Q: What is the target?

A: A lysozyme from Pseudomonadota bacteria, possibly one domain of a longer protein.

Q: The target sequence is: MKISDVGLDHLIKLEGGIQLTRYNDLGKNSGHCTIGVGHLIHKGVCNGIVPSEKPFLKGITVKRAKELLRKDILIAESTIKGSVTSTLNQNQYDALVSFVFNIGGPQFRNSTLLKYLNSKQSNKASDEFLKWNKMTIGGRKIEVKGLTNRRIAEKHLFDMEVK

The starting nanobody is: QVQLVESGGGLVQAGGSLRLSCAASGAISNILLMTWFRQAPGKEREFVAAVDVEDGSTTYLPSVKGRFTISRDNAKNTVYLQMSSLKPEDTAVYYCGGLRVRFGPGPRSEHYWGQGTQVTVSS

Computed backbone of the complex, before any changes:
């Protein structure tokens, strides 16, 4: 399976949209050189000199940004294909791509969510999305509303009937 | 380019109060939590308080709960730490922090830090 066009647009919204010109992902002089939908060009700030920046010096189109995103999600799709043994409908697949894209393969492979998917308990798997809403800060696990909102959106897509 | 600028530190007697301020500017739209940490000489940086920028919920280090209050003025993009019933063990450099999740492949937390402001509590 591959992410649908609708699933890709859903992911773009959750990722904060599309940037058509290069930017540093932590601010003007901080973070990593980035473009599109969180697409990493290289570590370190953009300077117009590192060879990986050359295709992006004049910016990109929306179509090119989406092509880059489809390439960047291939690892998440490979993780799902290699880990999930049950049948997924397109909405469930798209939601899982968004989820794995955000939390990463190792965390997904060890999740209770995956356990429920592989035992054909999709209702229980759906509820597990909501538990992935914390960050560790100073040795403490703190709930983060932005993550909760993302999990709610992913759960909603997962539960949505295929027409 | 997130900039965090702390102010309001100083010398205070035990039992006294201080209000720390942290003005946030720049590309702050991706910050999910505003925080205060502190670092005493010879110790690791320690979490003090956090406020969620969306719903205003707060989290505190147990030893300061009931004595310190974190709050945020959304209109000014400013976070405050009201400190009361101060003790000598509260002596530290206090750092304002901002935490974001980097969007893209896999979640990543990135901490922005201010320069710090000294709080000294004398007995």
């Amino acid at each position: 399976m591959k992410i649908s066009d609708v699933g890709l647009d859903h992911l773009i919204k959750l990722e904060g949209g599309i940037q058509l010109t290069r930017y540093n992902d932590l601010g003007k002089n901080s973070g990593h050189c980035t473009i599109g939908v969180g697409h990493l060009i290289h570590k370190g700030v953009c300077n117009g000199i590192v060879p990986s920046e050359k295709p992006f010096l004049k910016g990109i189109t929306v179509k090119r940004a989406k092509e880059l995103l489809r390439k960047d999600i291939l690892i998440a799709e490979s993780t799902i294909k290699g880990s999930v043994t049950s049948t997924l409908n397109q909405n469930q697949y798209d939601a899982l791509v968004s989820f794995v894209f955000n939390i990463g393969g190792p965390q997904f492979r060890n999740s209770t969510l995956l356990k429920y998917l592989n035992s054909k308990q999709s209702n229980k798997a759906s509820d597990e999305f909501l538990k992935w809403n914390k960050m560790t800060i100073g040795g403490r696990k703190i709930e983060v509303k932005g993550l909760t909102n993302r999990r709610i959106a992913e759960k909603h897509l997962f539960d949505m009937e295929v027409k | 380019q997130v900039q965090l600028v702390e102010s309001g530190g100083g010398l205070v007697q035990a039992g006294g109060s201080l209000r720390l301020s942290c003005a946030a500017s720049g590309a702050i739209s991706n910050i999910l939590l505003m925080t205060w940490f502190r670092q005493a000489p010879g110790k690791e940086r320690e979490f003090v308080a956090a406020v969620d920028v969306e719903d205003g919920s707060t989290t505190y280090l147990p030893s300061v709960k009931g004595r310190f209050t974190i709050s945020r003025d959304n209109a000014k993009n400013t976070v405050y730490l009201q400190m009361s019933s101060l003790k000598p063990e509260d002596t530290a450099v206090y750092y304002c922090g901002g935490l974001r999740v980097r969007f893209g492949p896999g979640p990543r937390s990135e901490h922005y830090w201010g320069q710090g402001t000294q709080v000294t509590v004398s007995s």

Where does it sit?

A: Against target residues 135 to 149, with CDR3 reaching toward Glu15, Leu26 and Phe101. Numbering is sequential along each chain. All structures and binding outcomes here are computed, not measured.

Q: Each trial alters the template, the best design so far. One combines Leu32Glu, Glu54Leu and Glu110His. Leu32 touches target Val144, Glu54 touches Lys145 and hydrogen-bonds to Asn149, and CDR3's Glu110 has no steady partner. Is this predicted to strengthen or weaken binding?

A: Predicted to strengthen it, so this becomes the template. Glu32 and Leu54 still touch target Val144 and Lys145, the Asn149 bond goes, and His110 reaches Leu26. That added contact may help, but no replacement is isolated.

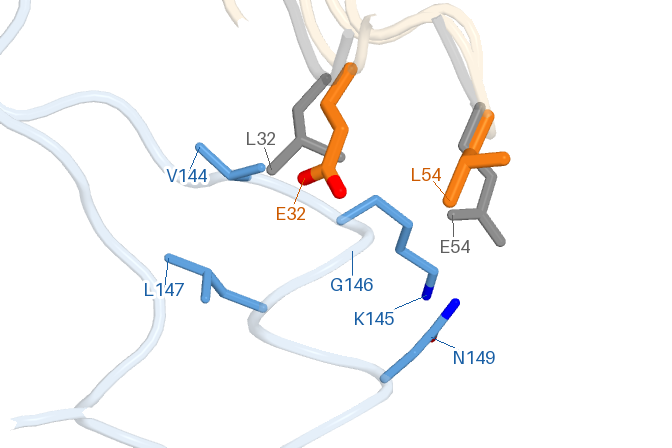
Glu54Leu and Leu32Glu near target Val144, Lys145 and Asn149, with old side chains gray, new ones orange and the target blue. These views use one predicted model apiece and draw its polar contacts as dashes; the text goes by what most predictions agree on, which may be fewer bonds.

Q: CDR3's Gly106 makes a backbone hydrogen bond with target Phe101. How would you classify Gly106Ala?

A: As affinity-reducing in the prediction. Ala106 has no steady contact. Losing the bond may outweigh the contacts its neighbors gain with target Arg150 and Asn102.

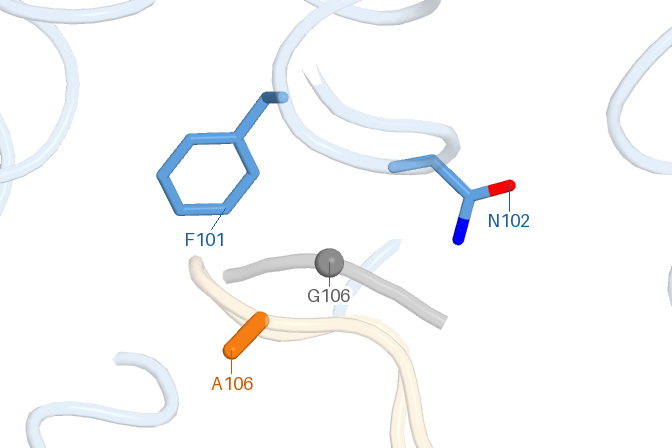
Gly106Ala near target Phe101 and Asn102.

Q: Leu54 touches target Lys145, Ser109 grazes Met135, and Tyr112 touches and hydrogen-bonds to Leu26. Are Leu54Tyr, Ser109Tyr and Tyr112Ile worth keeping together?

A: No, predicted binding declines. All three keep their partners, Tyr109 more closely, but isoleucine lacks the hydroxyl for that hydrogen bond. The cause could lie with any of them.

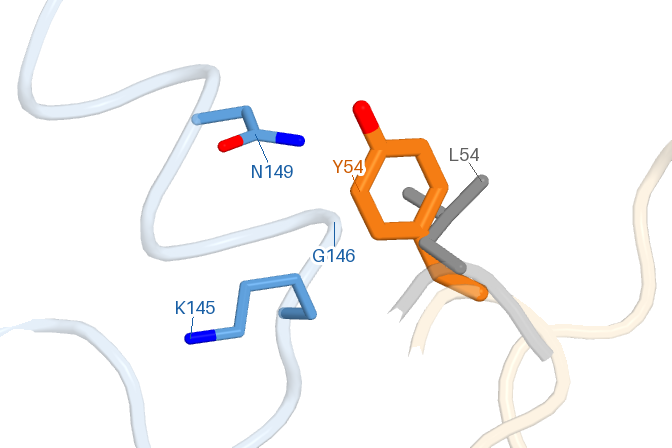
Leu54Tyr near target Lys145, Gly146 and Asn149.

Q: CDR3's Pro107 rests against target Ile103. Does Pro107Leu weaken or strengthen binding?

A: It strengthens predicted binding and joins the template. Leu107 packs against target Met135 and Leu147 and forms a backbone hydrogen bond with Asn102, while binder Arg102 gains a salt bridge to target Asp25. Leucine probably suits this greasy patch, and it has the backbone NH that proline lacks.

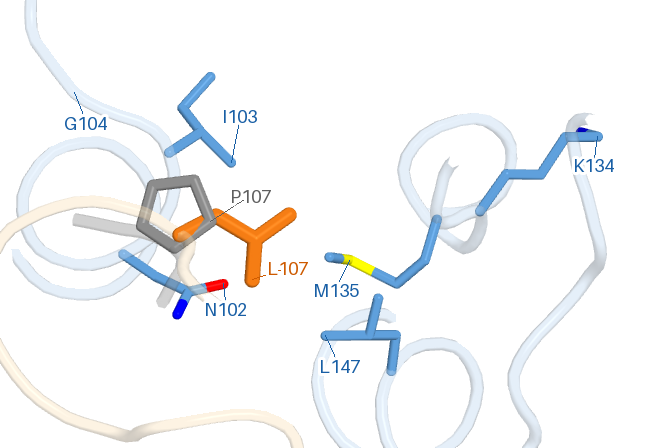
Pro107Leu near target Asn102, Ile103, Met135 and Leu147.

Q: On this template, Gly106 still bonds to target Phe101. Gain, loss or no change from Gly106Ala now?

A: No real predicted change, so glycine stays. Ala106 meets target His39 and Leu40, binder Gly104 and Leu107 lose their backbone bonds, and the salt bridge to target Asp25 passes from Arg102 to Arg100. New contacts may offset lost ones, so alanine's cost seems to depend on the surrounding loop.

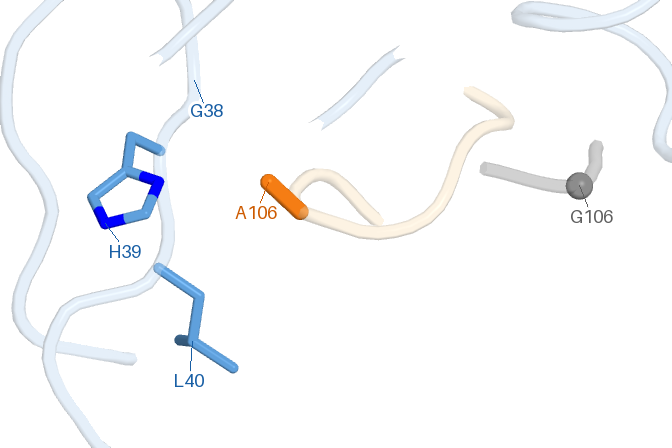
Gly106Ala near target Gly38, His39 and Leu40, with the old binder laid onto the new pose.

Q: Ser109 and His111 only brush target Met135 and Ile137, respectively. Is Ser109Gly with His111Asp predicted to strengthen or weaken binding?

A: Predicted to weaken it. Gly109 has no steady partner, Asp111 skims target Leu26, and Leu107 loses its bond to target Asn102. These peripheral positions may help shape CDR3.

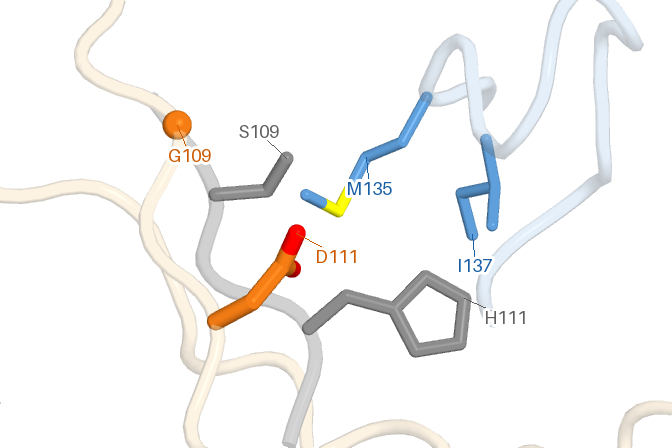
His111Asp and Ser109Gly near target Met135 and Ile137.

Q: Phe103 lightly touches target Leu14, Glu15 and Arg150, and Tyr112 hydrogen-bonds to Leu26's backbone. How would you classify Phe103Pro with Tyr112Ser?

A: As affinity-enhancing in the prediction, so both enter the template. Pro103 sits against target Gly38, Ser112 has no steady contact, and Ser109 settles onto target Met135. Proline may stiffen the loop usefully, though the pair is only tested together.

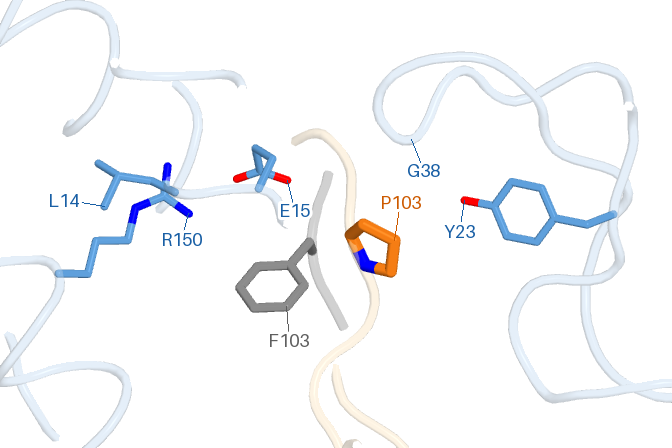
Phe103Pro near target Leu14, Glu15, Gly38 and Arg150.

Q: CDR3's Gly104 hydrogen-bonds through its backbone to target Glu15. Is Gly104Thr worth keeping?

A: No, predicted binding declines sharply. Thr104 bonds to target Asp25 instead, the nanobody shifts, and Arg102 loses its salt bridge. A branched side chain probably cannot fit the space or backbone shape that glycine allows.

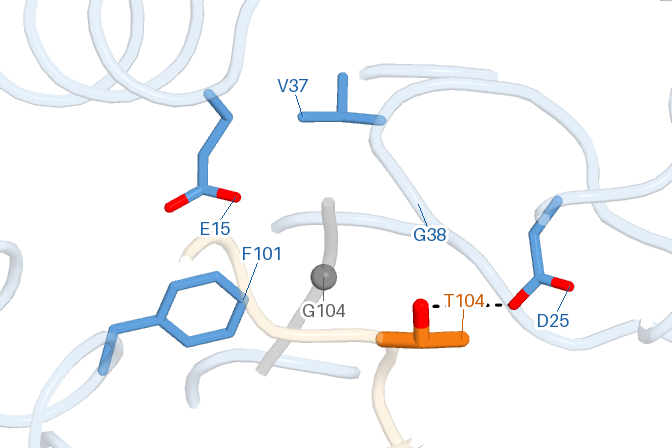
Gly104Thr near target Glu15, Asp25 and Gly38.

Q: Leu54 touches target Lys145, while Leu107 contacts Asn102, Met135 and Leu147. Does Leu54Tyr with Leu107Lys weaken or strengthen binding?

A: It weakens predicted binding. Tyr54 keeps its partner, and Lys107 bonds to target Lys134's backbone but leaves Met135. A charge may suit that nonpolar patch poorly, though Tyr54, now in two weaker variants, could contribute.

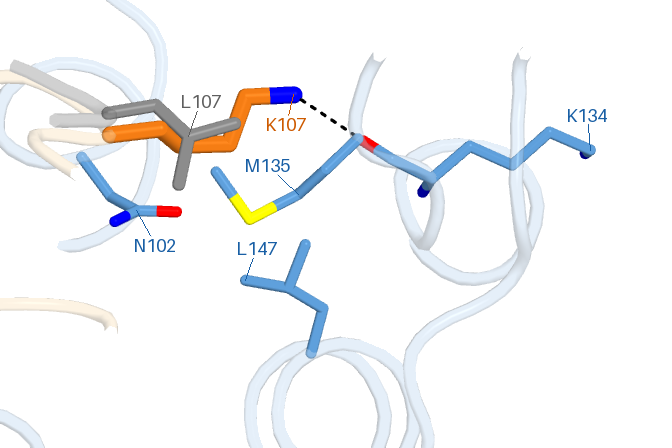
Leu107Lys near target Asn102, Lys134, Met135 and Leu147.

Q: Asp55 touches target Lys145, Leu99 touches Ile137, and Arg108 grazes Asp25. Gain, loss or no change from Asp55Gly, Leu99Lys and Arg108Ser?

A: A predicted loss. Gly55 and Ser108 only skim target Lys145 and His32, while Lys99 lies against Met135 and Ile137. The nanobody moves, and its residues 32 and 33 leave target Val144. Placing a charge among nonpolar residues is one possible cause.

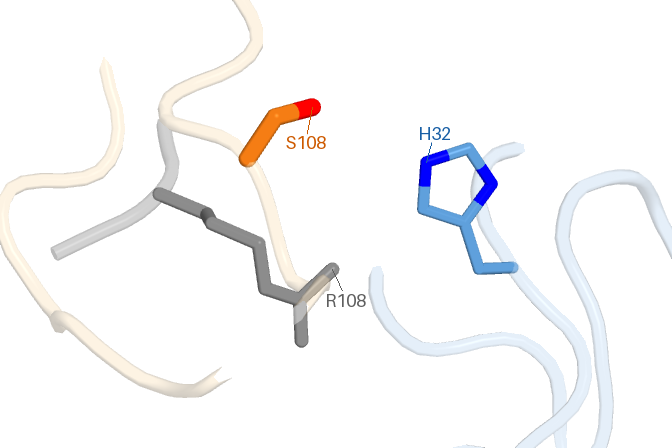
Arg108Ser near target His32, with the old binder laid onto the new pose.

Q: CDR2's Asp52 touches target Lys145 and hydrogen-bonds to its backbone. Is Asp52His predicted to strengthen or weaken binding?

A: Predicted to weaken it greatly. His52 still touches target Lys145 but bonds to Glu143's backbone. Binder Leu33, Leu54 and Thr59 lose contacts, although Asp55 gains a salt bridge to target Lys145. The larger ring probably disturbs a snug fit.

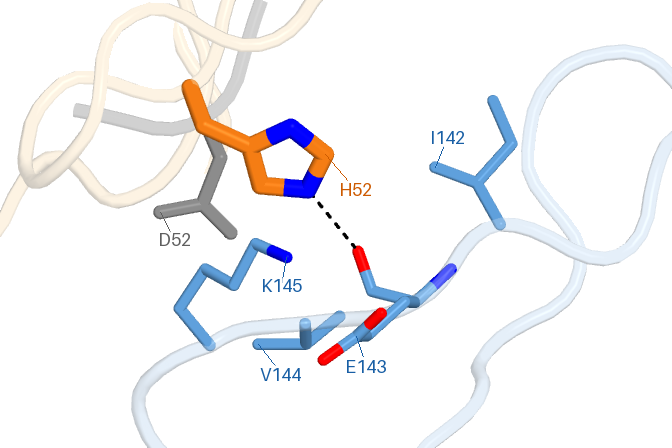
Asp52His near target Ile142, Glu143, Val144 and Lys145.

Q: CDR3's Val101 only brushes target Met135. How would you classify Val101Ile?

A: As affinity-enhancing in the prediction, and it joins the template. Ile101 reaches target Leu147, so the extra carbon plausibly fills a nonpolar gap.

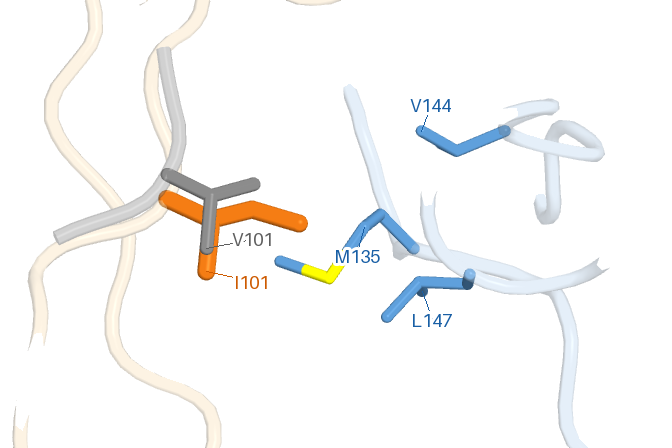
Val101Ile near target Met135, Val144 and Leu147.

Q: CDR1's Ile28 has no steady target contact. Is Ile28Thr worth keeping?

A: Not especially, as predicted binding barely changes. Thr28 has no partner either, which likely explains it. Isoleucine stays.

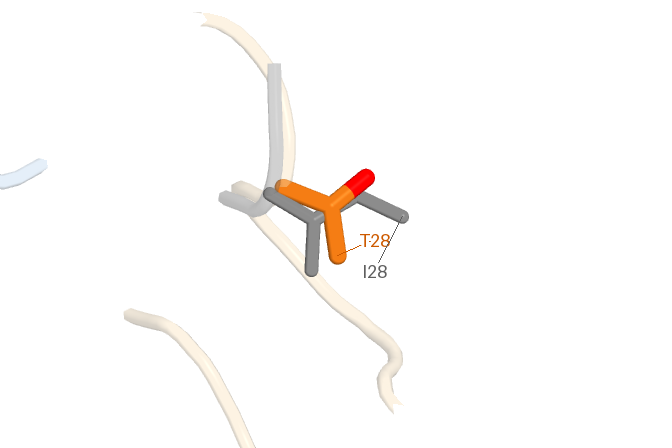
Ile28Thr, with no target residue close enough to draw.

Q: Asp55, Ile101 and Pro105 touch target Lys145, Leu147 and Phe101, respectively. Do Asp55Gln, Ile101Leu and Pro105Leu together weaken or strengthen binding?

A: They weaken predicted binding. Each keeps its partner, Leu101 adds target Met135, and Leu105 adds Ile75. Binder Gln1 loses a backbone bond to target Lys28, but the contacts offer no clear explanation.

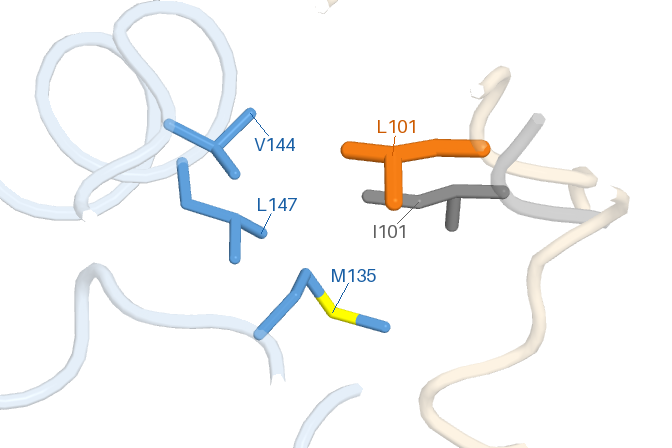
Ile101Leu near target Met135, Val144 and Leu147.

Q: Asp55 touches target Lys145, Pro103 touches Asp25 and Gly38, and Pro105 touches Phe101. Gain, loss or no change from Asp55Glu, Pro103Arg and Pro105Met?

A: Essentially no predicted change, so the template stands. Glu55 stays on target Lys145, Arg103 meets Glu15, and Met105 touches Ile75 and Phe101. Neither proline seems essential, though opposing effects could cancel.

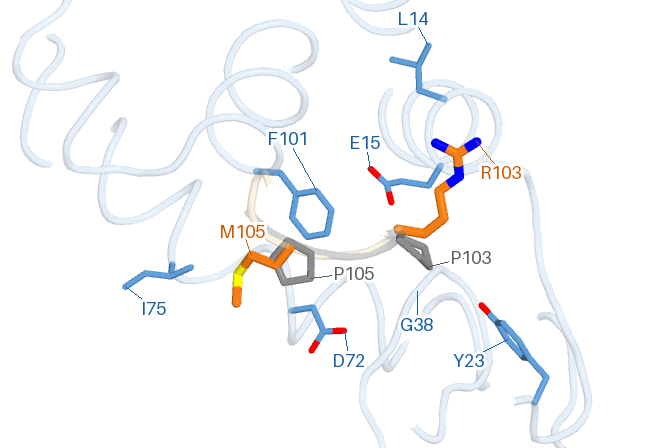
Pro103Arg and Pro105Met near target Glu15, Gly38, Ile75 and Phe101.

Q: Ala50 grazes target Ile142, Asp52 bonds to Lys145, and Gly104 bonds to Glu15. Are Ala50Val, Asp52Arg and Gly104Ser predicted to strengthen or weaken binding?

A: Predicted to weaken it greatly, with no reliable placement from which to read contacts. Enlarging residues 52 and 104 may be responsible, as in their single replacements, but this trial cannot separate the three.

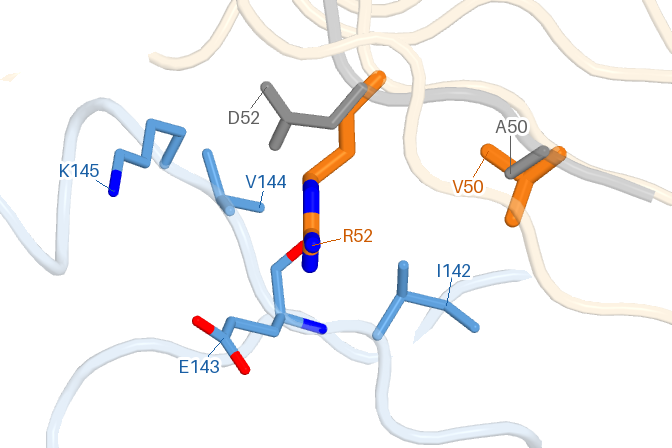
Asp52Arg and Ala50Val near target Ile142, Glu143, Val144 and Lys145.

Q: Which design comes out best?

A: The one carrying Leu32Glu, Glu54Leu, Val101Ile, Phe103Pro, Pro107Leu, Glu110His and Tyr112Ser. It is predicted to bind far better than the start, with a confidently modelled interface.

Its sequence is: QVQLVESGGGLVQAGGSLRLSCAASGAISNIELMTWFRQAPGKEREFVAAVDVLDGSTTYLPSVKGRFTISRDNAKNTVYLQMSSLKPEDTAVYYCGGLRIRPGPGLRSHHSWGQGTQVTVSS

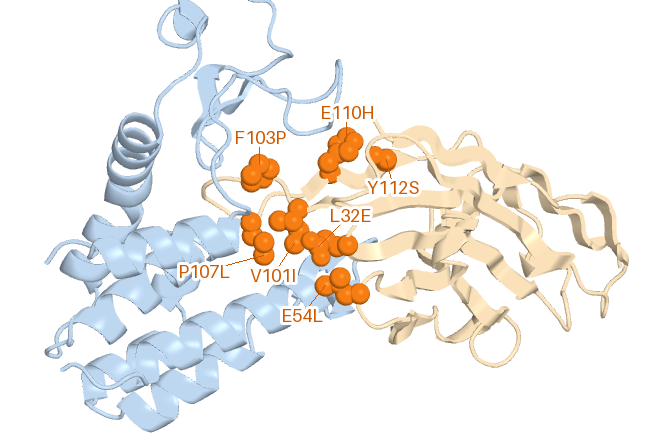
The whole final complex, target pale blue and binder pale orange, with side chains that differ from the start as orange spheres.

Q: What does this target want from a binder?

A: The predictions favor nonpolar side chains against target Met135, Ile137 and Leu147, supplied by binder Leu33, Leu99, Ile101 and Leu107, with framework Phe37 and Phe47 covering target Ile137 to Ile142. They favor a compact Asp52 at target Lys145's backbone and Gly104 at Glu15. Binder Gly106 and Leu107 bond to the backbone of target Phe101 and Asn102, while Arg102 pairs with target Asp25.

They argue against bulkier residues at binder positions 52 and 104 and, less certainly, against lysine at 99 or 107 and tyrosine at 54. Alanine at 106 offers no predicted gain, and extra contacts alone do not ensure one.